The target is a fungal-type protein kinase domain-containing protein from Polyporaceae, possibly just one domain of it.

Target sequence: MAISADAFENGYLLQPGTIFAALCDTGDLGKYHWLLYLCITRRTGYKFHATNQMGSIPWKYEYGPWDGPQSQRCITLTPIGRVEDWGVRSPQACVDDLHSILRNIPLTTPAVDKTTHDRFTCRTWFRAAIRKMDGMQKYVQCPDVDMLEEKLAKMAMAAELMNARDNALANPPTRIMKPTEFAAAWD

Starting minibinder, 63 residues: SDEQDAADDAFLQSALRLTQLRFRVRNGEDDDPENVERVRSADWDAIAERIAAIYDSLEAGMR

The predicted pose of the binder on its target:
Amino acid sequence: MAISADAFENGYLLQPGTIFAALCDTGDLGKYHWLLYLCITRRTGYKFHATNQMGSIPWKYEYGPWDGPQSQRCITLTPIGRVEDWGVRSPQACVDDLHSILRNIPLTTPAVDKTTHDRFTCRTWFRAAIRKMDGMQKYVQCPDVDMLEEKLAKMAMAAELMNARDNALANPPTRIMKPTEFAAAWD
Amino acid sequence: SDEQDAADDAFLQSALRLTQLRFRVRNGEDDDPENVERVRSADWDAIAERIAAIYDSLEAGMR
């Protein structure tokens, strides 16, 4: 089995047990769909998000298998955390635990965000999810969700604009980003 | 630096707005001669280079 040069350069960024922020194309330049992604293998993982399917249904929490790295809609995957006991419990047990935490996040704009975010969206759900995990000292450590959001959006915007410069690649690649300084795993 | 980060943010926002305008012009959704000329006269190679530089700096900004 041969490991590609890209895998060597970014192999630590697709490590099983890593939690990523996924920012995906919505069809509107500069606007993204925000998800959490738990990497299980280089080809498999689970997404977790609030979705209204681009306005076609009421907001709901959804999770399930998803190939973020190969997704044509995913712009960036940025590592923001890790399952701390990866390898001790089965991958499904880790998915179930993360799901048990995330399924309980209210589908309403967090009170602390109401002055800066005018309605509930997948992004305000993502902010609540990050705060929940940070507060529980599990999976994602992020003392300042505003800085994390700003950095993730800037990275996705730059990537999206690079993809669009020649009236777009037919299938722009998902970009596996290096870790940001604004989020990390718990030790 | 904070000053460089603010400059990069302002540039990315300007590039976003100009890219949105380019799509509208190409799609026939904006035919204002001033907007058409803004899209035609822009140095898209220079814009692309600066976007790539910002992207590269964001990938390296780990601590």
């Amino acid at each position: 089995m041969a490991i590609s040069a890209d895998a060597f350069e970014n192999g630590y960024l697709l490590q099983p047990g890593t939690i990523f922020a996924a920012l995906c194309d919505t069809g509107d330049l500069g606007k993204y769909h925000w998800l959490l992604y738990l990497c299980i293998t280089r080809r498999t993982g689970y997404k977790f998000h609030a979705t209204n399917q681009m306005g076609s249904i009421p907001w709901k929490y959804e999770y399930g298998p998803w190939d973020g790295p190969q997704s044509q809609r995913c712009i960036t995957l940025t590592p923001i955390g890790r399952v701390e006991d990866w390898g001790v419990r089965s991958p499904q047990a880790c998915v179930d635990d993360l799901h048990s935490i995330l399924r309980n996040i209210p589908l309403t704009t967090p009170a602390v965000d109401k002055t800066t975010h005018d309605r509930f969206t997948c992004r305000t759900w993502f902010r609540a999810a990050i705060r929940k995990m940070d507060g529980m000292q599990k999976y994602v450590q992020c003392p300042d969700v505003d800085m994390l959001e700003e950095k993730l959006a800037k990275m996705a915007m730059a990537a999206e604009l690079m993809n669009a410069r020649d009236n777009a690649l037919a299938n722009p690649p998902t970009r596996i980003m290096k870790p940001t300084e604004f989020a990390a795993a718990w030790d | 630096s904070d000053e460089q980060d603010a400059a990069d943010d302002a540039f990315l926002q300007s590039a976003l707005r100009l890219t949105q305008l380019r799509f509208r012009v190409r799609n026939g959704e904006d035919d204002d001669p001033e907007n058409v000329e803004r899209v035609r006269s822009a140095d898209w190679d220079a814009i692309a280079e600066r976007i790539a530089a910002i992207y590269d700096s964001l990938e390296a900004g780990m601590r």

All structures and binding outcomes here are computed, not measured.

The binder rests its first and third helices against a target helix. From the first, L12, L16, T19, Q20 and F23 cover target K154, M157, A158, L161 and loop residues L29 and G30. From the third, I51, Y55 and L58 lie along the target helix, with Y55 also reaching target R175 and M177. Each design modifies the parent, the best sequence so far.

## Design 1

D31T/I51L is predicted to bind more tightly than the parent. Binder loop position 31 has no lasting target contact either way. L51 keeps target L161 but gives up A158 and M162. Binder L16 picks up target L161, while binder R26 loses its hydrogen bond to target N167. These contacts do not explain the gain. Both swaps carry forward.

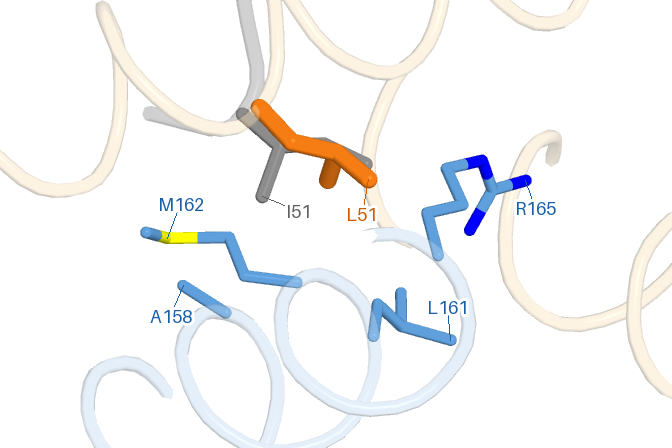
I51L near target A158, L161 and M162, with the old side chain gray, the new orange and the target blue. The close-ups each come from a single predicted structure, whose polar contacts are dashed; only those that persist from model to model count as bonds in the text.

## Design 2

Predicted binding for L16F/A48S is stronger than the parent's. F16 keeps leucine's contacts and adds target E160; S48, like alanine, meets target R165. The pose shifts: binder Q13 reaches target M157, E59 forms a salt bridge with target R175, and L58 leaves target K151 and K154 while hydrogen-bonding to the K178 backbone. The gain may reflect this reseating. Both swaps stay.

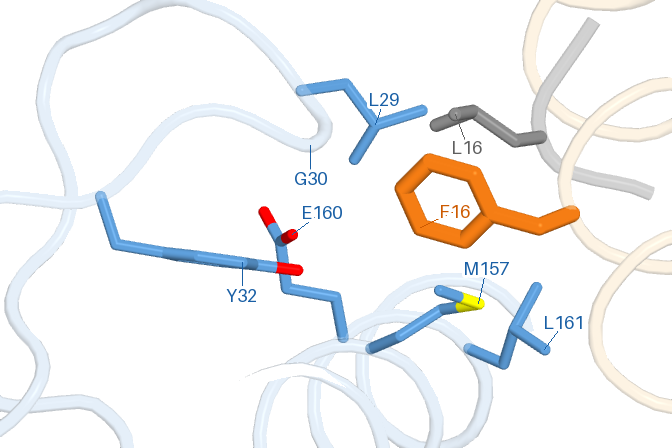
L16F beside target L29, M157, E160 and L161.

## Design 3

All told, F16T/T19K is predicted to bind far more weakly, with no reliable pose. Threonine probably underfills the greasy patch that F16 covered, and lysine puts a charge where binder T19 met target L161. The parent stands.

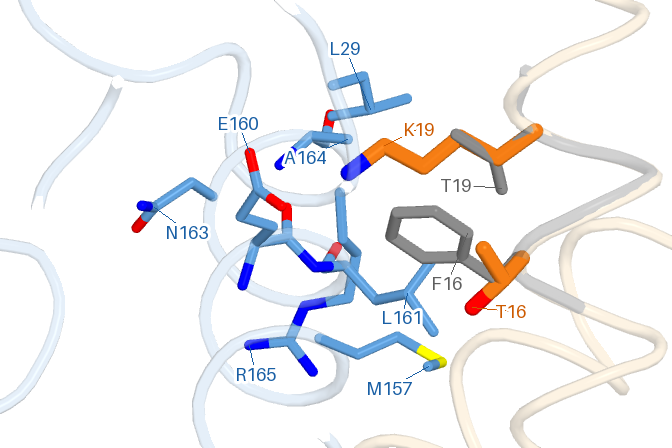
F16T/T19K overlaid on the parent's pose, near target L29, M157 and L161.

## Design 4

A15G/G61E is expected to bind far less tightly, and its placement is uncertain. Binder A15 only grazed target L161, but glycine tends to destabilize helices. Binder G61 pairs backbones with target I176, where glutamate may not fit. Neither swap is kept.

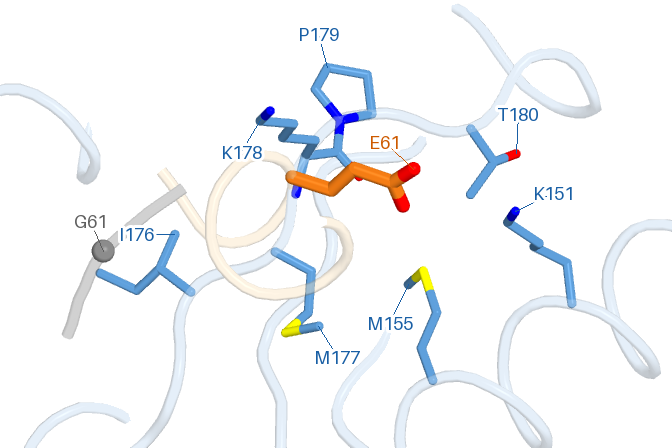
G61E overlaid on the parent's pose, near target I176, M177 and K178.

## Design 5

Modelled binding for L12F/F16Q is far below the parent's, without a dependable pose. Binder L12 sat against target K154 and A158, perhaps too snugly for a ring, and glutamine makes position 16 polar against a largely hydrophobic surface. Both are dropped.

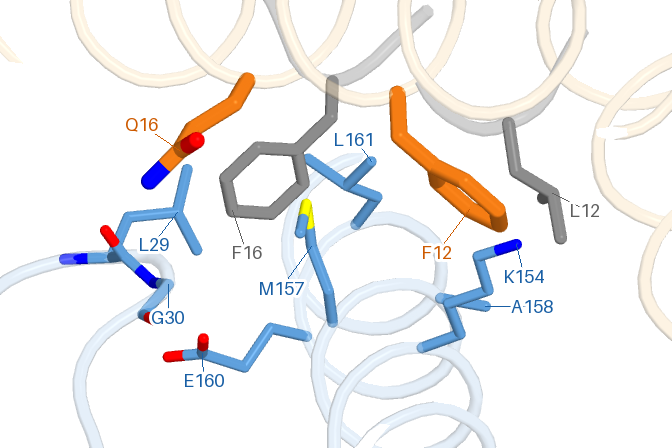
L12F/F16Q among target L29, K154, M157 and A158.

## Design 6

Overall, G61A/R63L is expected to bind about as well as the parent. Binder position 61 loses its backbone pairing with target I176, and position 63 trades target P69 and a T174 backbone bond for target Y12. The binder's E59 salt bridge also goes. The contacts leave the even result unexplained, and the parent stays.

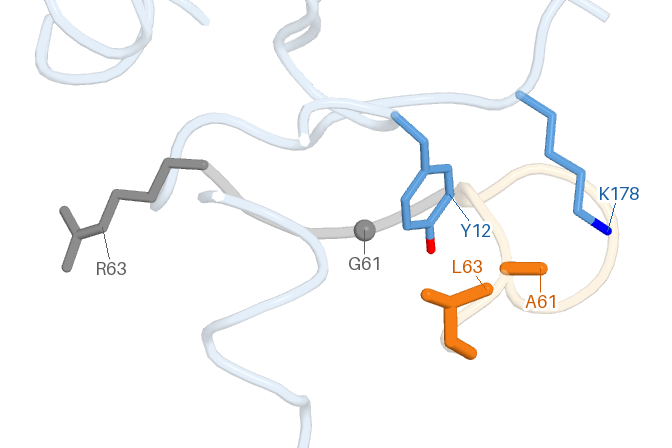
G61A/R63L near target Y12 and K178, with the old binder laid onto the new pose.

## Design 7

Q13D/F16V is predicted to bind less tightly than the parent. D13 only brushes target M157, which glutamine lay against. V16 holds target L29, M157 and L161 but loses G30 and E160. Binder T19 regains target L29, yet the shorter side chains probably cover too little. Neither is kept.

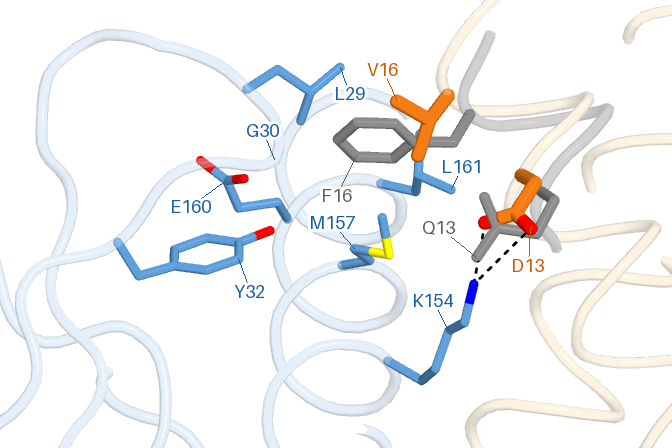
Q13D/F16V near target L29, M157 and L161.

## Design 8

Predicted affinity for L51M/E59L falls far below the parent's, and no convincing pose emerges. In the parent, L51 touches target L161 and M162; methionine is similarly greasy but more flexible. Leucine at binder position 59 cannot make the salt bridge to target R175. Both swaps are discarded.

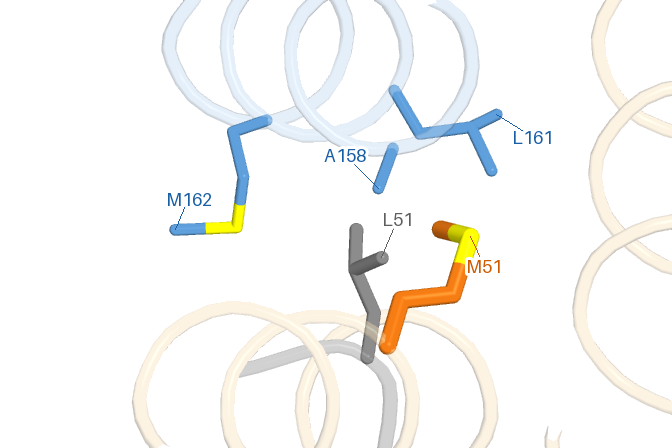
L51M overlaid on the parent's pose, beside target A158, L161 and M162.

## Design 9

On balance, F16Y/L51I is modelled as binding far more weakly, with no settled placement. Isoleucine at 51 worked in the starting design, casting suspicion on burying tyrosine's hydroxyl near target L29 and M157, though the pair cannot be separated. The parent remains.

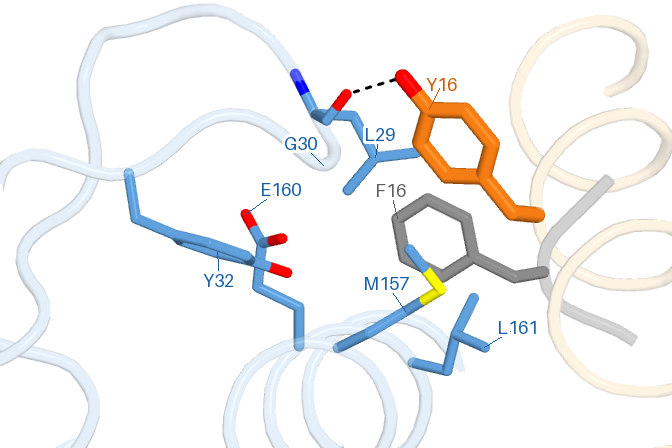
F16Y beside target L29, G30, M157 and L161.

## Design 10

L12I/A60R is expected to bind much less tightly, and its pose is unreliable. Isoleucine changes the shape facing target K154 and A158. Binder A60 nestles against target L13, M177 and K178 while pairing backbones with I176, so a long, charged arginine could crowd the strand. Neither carries forward.

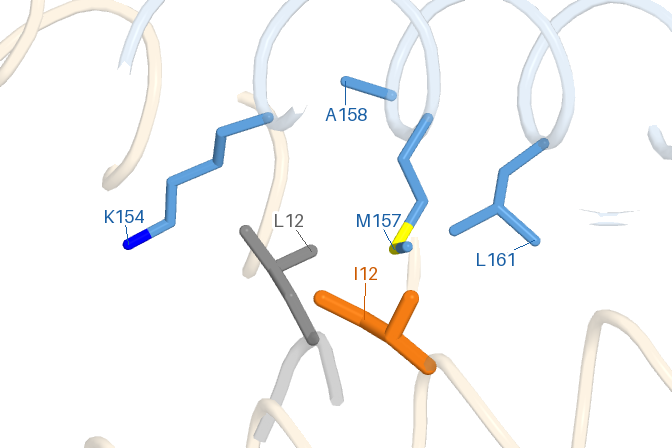
L12I near target K154, M157 and A158.

## Design 11

Computed binding for A15W/L51Y is far weaker than the parent's, with no trustworthy pose. Binder positions 15 and 51 both face target L161, and large rings there may prop the helices off the surface. The parent is unchanged.

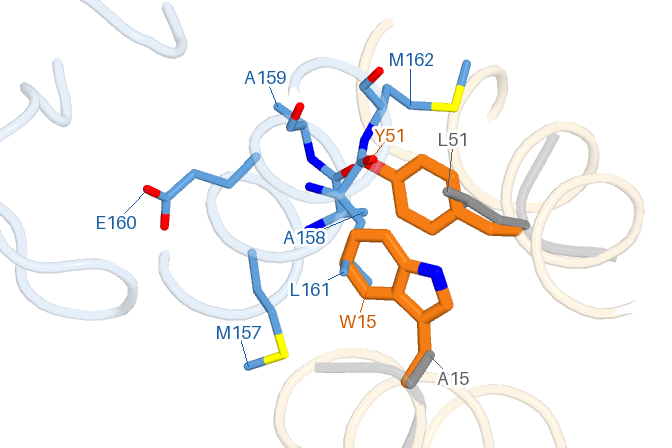
A15W/L51Y overlaid on the parent's pose, around target A158, L161 and M162.

## Design 12

All told, F16L/R63Y is predicted to bind more strongly. L16 keeps target L29, G30 and M157 but releases E160 and L161. At the binder's tip, Y63 retains arginine's contact with target P69 and backbone bond to T174, and adds A7, L14 and Q70. The ring's wider packing is the likelier source of the gain, though untested alone. This becomes the parent.

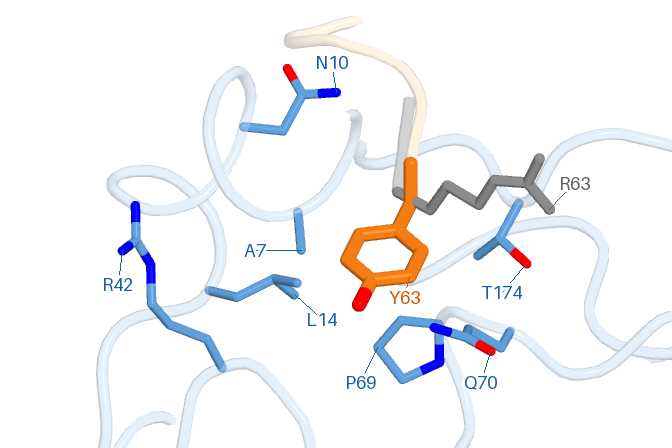
R63Y among target A7, L14, P69, Q70 and T174.

## Design 13

L12A/A15L is predicted to bind far less tightly, without a clear pose. Alanine removes most of the side chain covering target K154 and A158, and added bulk at binder position 15, beside target L161, apparently cannot substitute. Both are set aside.

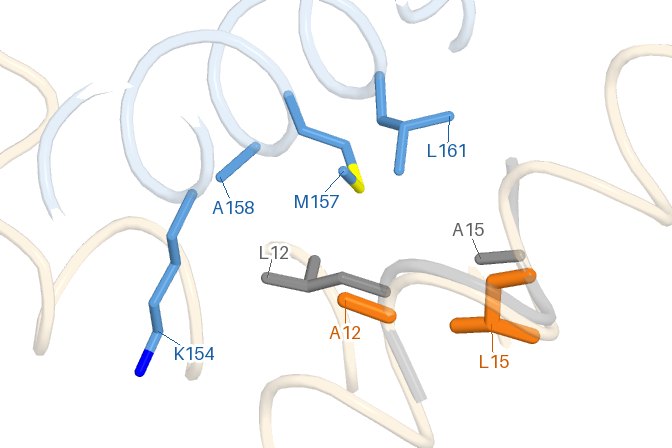
L12A/A15L overlaid on the parent's pose, near target K154, A158 and L161.

## Design 14

Predicted binding for D9A/Y55E is much weaker than the parent's. A9 loses the salt bridge to target K154. Y55 covered target A158, A159, M162, R175 and M177 and hydrogen-bonded to R175; glutamate keeps only M162 and pairs with R165. That new salt bridge seems poor compensation. Neither swap stays.

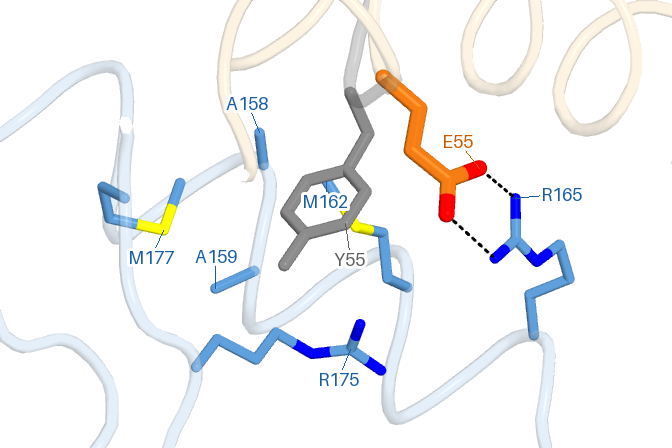
Y55E among target A158, M162, R165 and R175.

## Design 15

Overall, Y55I/Y63I is expected to bind more weakly. I55 holds only target A158 and A159, and I63 makes no lasting contact. The pose shifts, bringing binder W44 and D45 to target R165 and taking binder L16 off target G30 and M157. Hydrophobicity alone seems unable to replace the tyrosines' reach, and the parent stands.

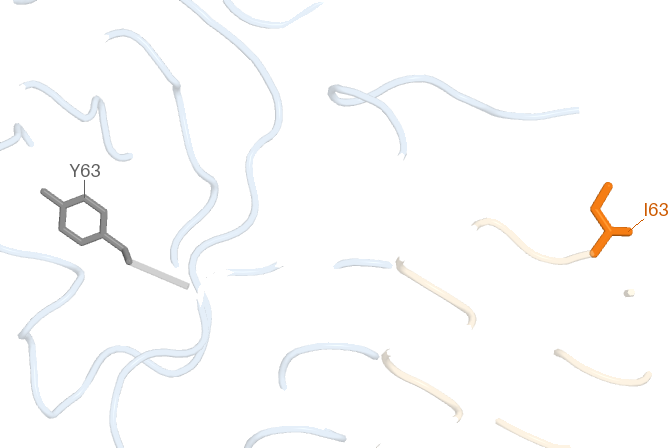
Y63I with the old binder laid onto the new pose, and no target residue near enough to draw.

## Design 16

L12Y/A60F is predicted to bind far less tightly, with its placement in doubt. Rings replace binder L12, against target A158, and binder A60, against target L13 and M177. Either could be too bulky. Both are dropped.

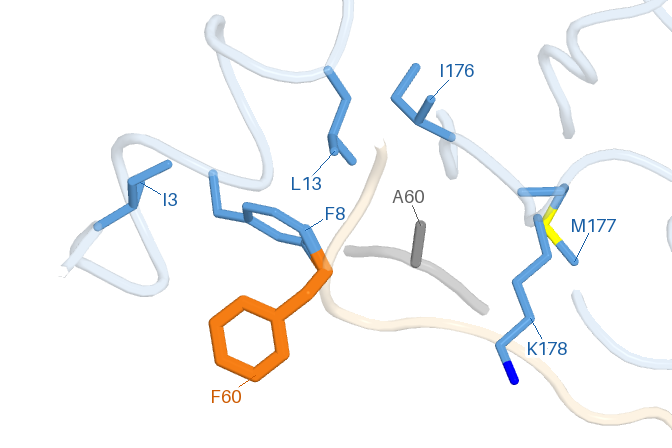
A60F near target L13, I176, M177 and K178.

## Design 17

Modelled affinity for D8H/M62F is far below the parent's, with no credible pose. Binder D8 only skimmed target K154, though histidine removes a complementary charge. Binder M62 lay against target P173 and R175, with a backbone bond to N10, and a rigid ring may fit less readily. Neither is kept.

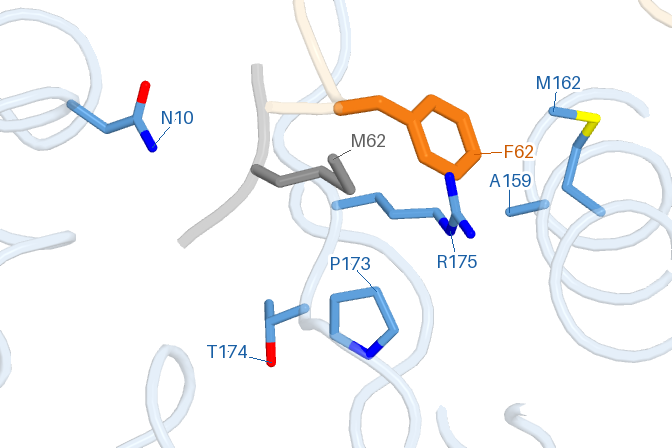
M62F overlaid on the parent's pose, near target N10, P173 and R175.

## What the predictions favor

Design 12 is the best overall, with a confidently modelled interface and predicted binding far stronger than the start's. It carries D31T/A48S/I51L/R63Y, with position 16 back to leucine.

Final sequence: SDEQDAADDAFLQSALRLTQLRFRVRNGEDTDPENVERVRSADWDAISERLAAIYDSLEAGMY

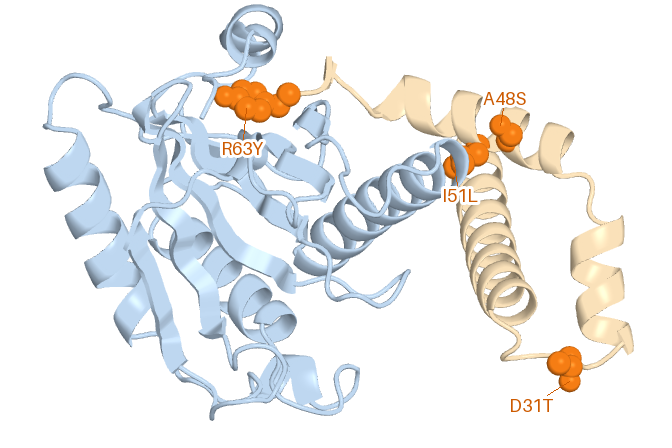
The final complex, target pale blue and binder pale orange, with side chains that differ from the start as orange spheres.

The predictions favor hydrophobic cover of the target helix and L29 loop: binder leucine at 12 and 51, leucine or phenylalanine at 16, and Y55 spanning target A158 to M177. Salt bridges from binder D9 to target K154 and E59 to target R175 flank this patch.

They also favor a binder tail that pairs backbones with target T174, I176 and K178, with small residues at 60 and 61, methionine at 62, and tyrosine at 63 against target A7, L14, P69 and Q70.

They disfavor polar residues at binder position 16, replacing L12 or Y55, and bulk at 15 or 60. Every swap came paired with another, so each single-position preference remains an inference.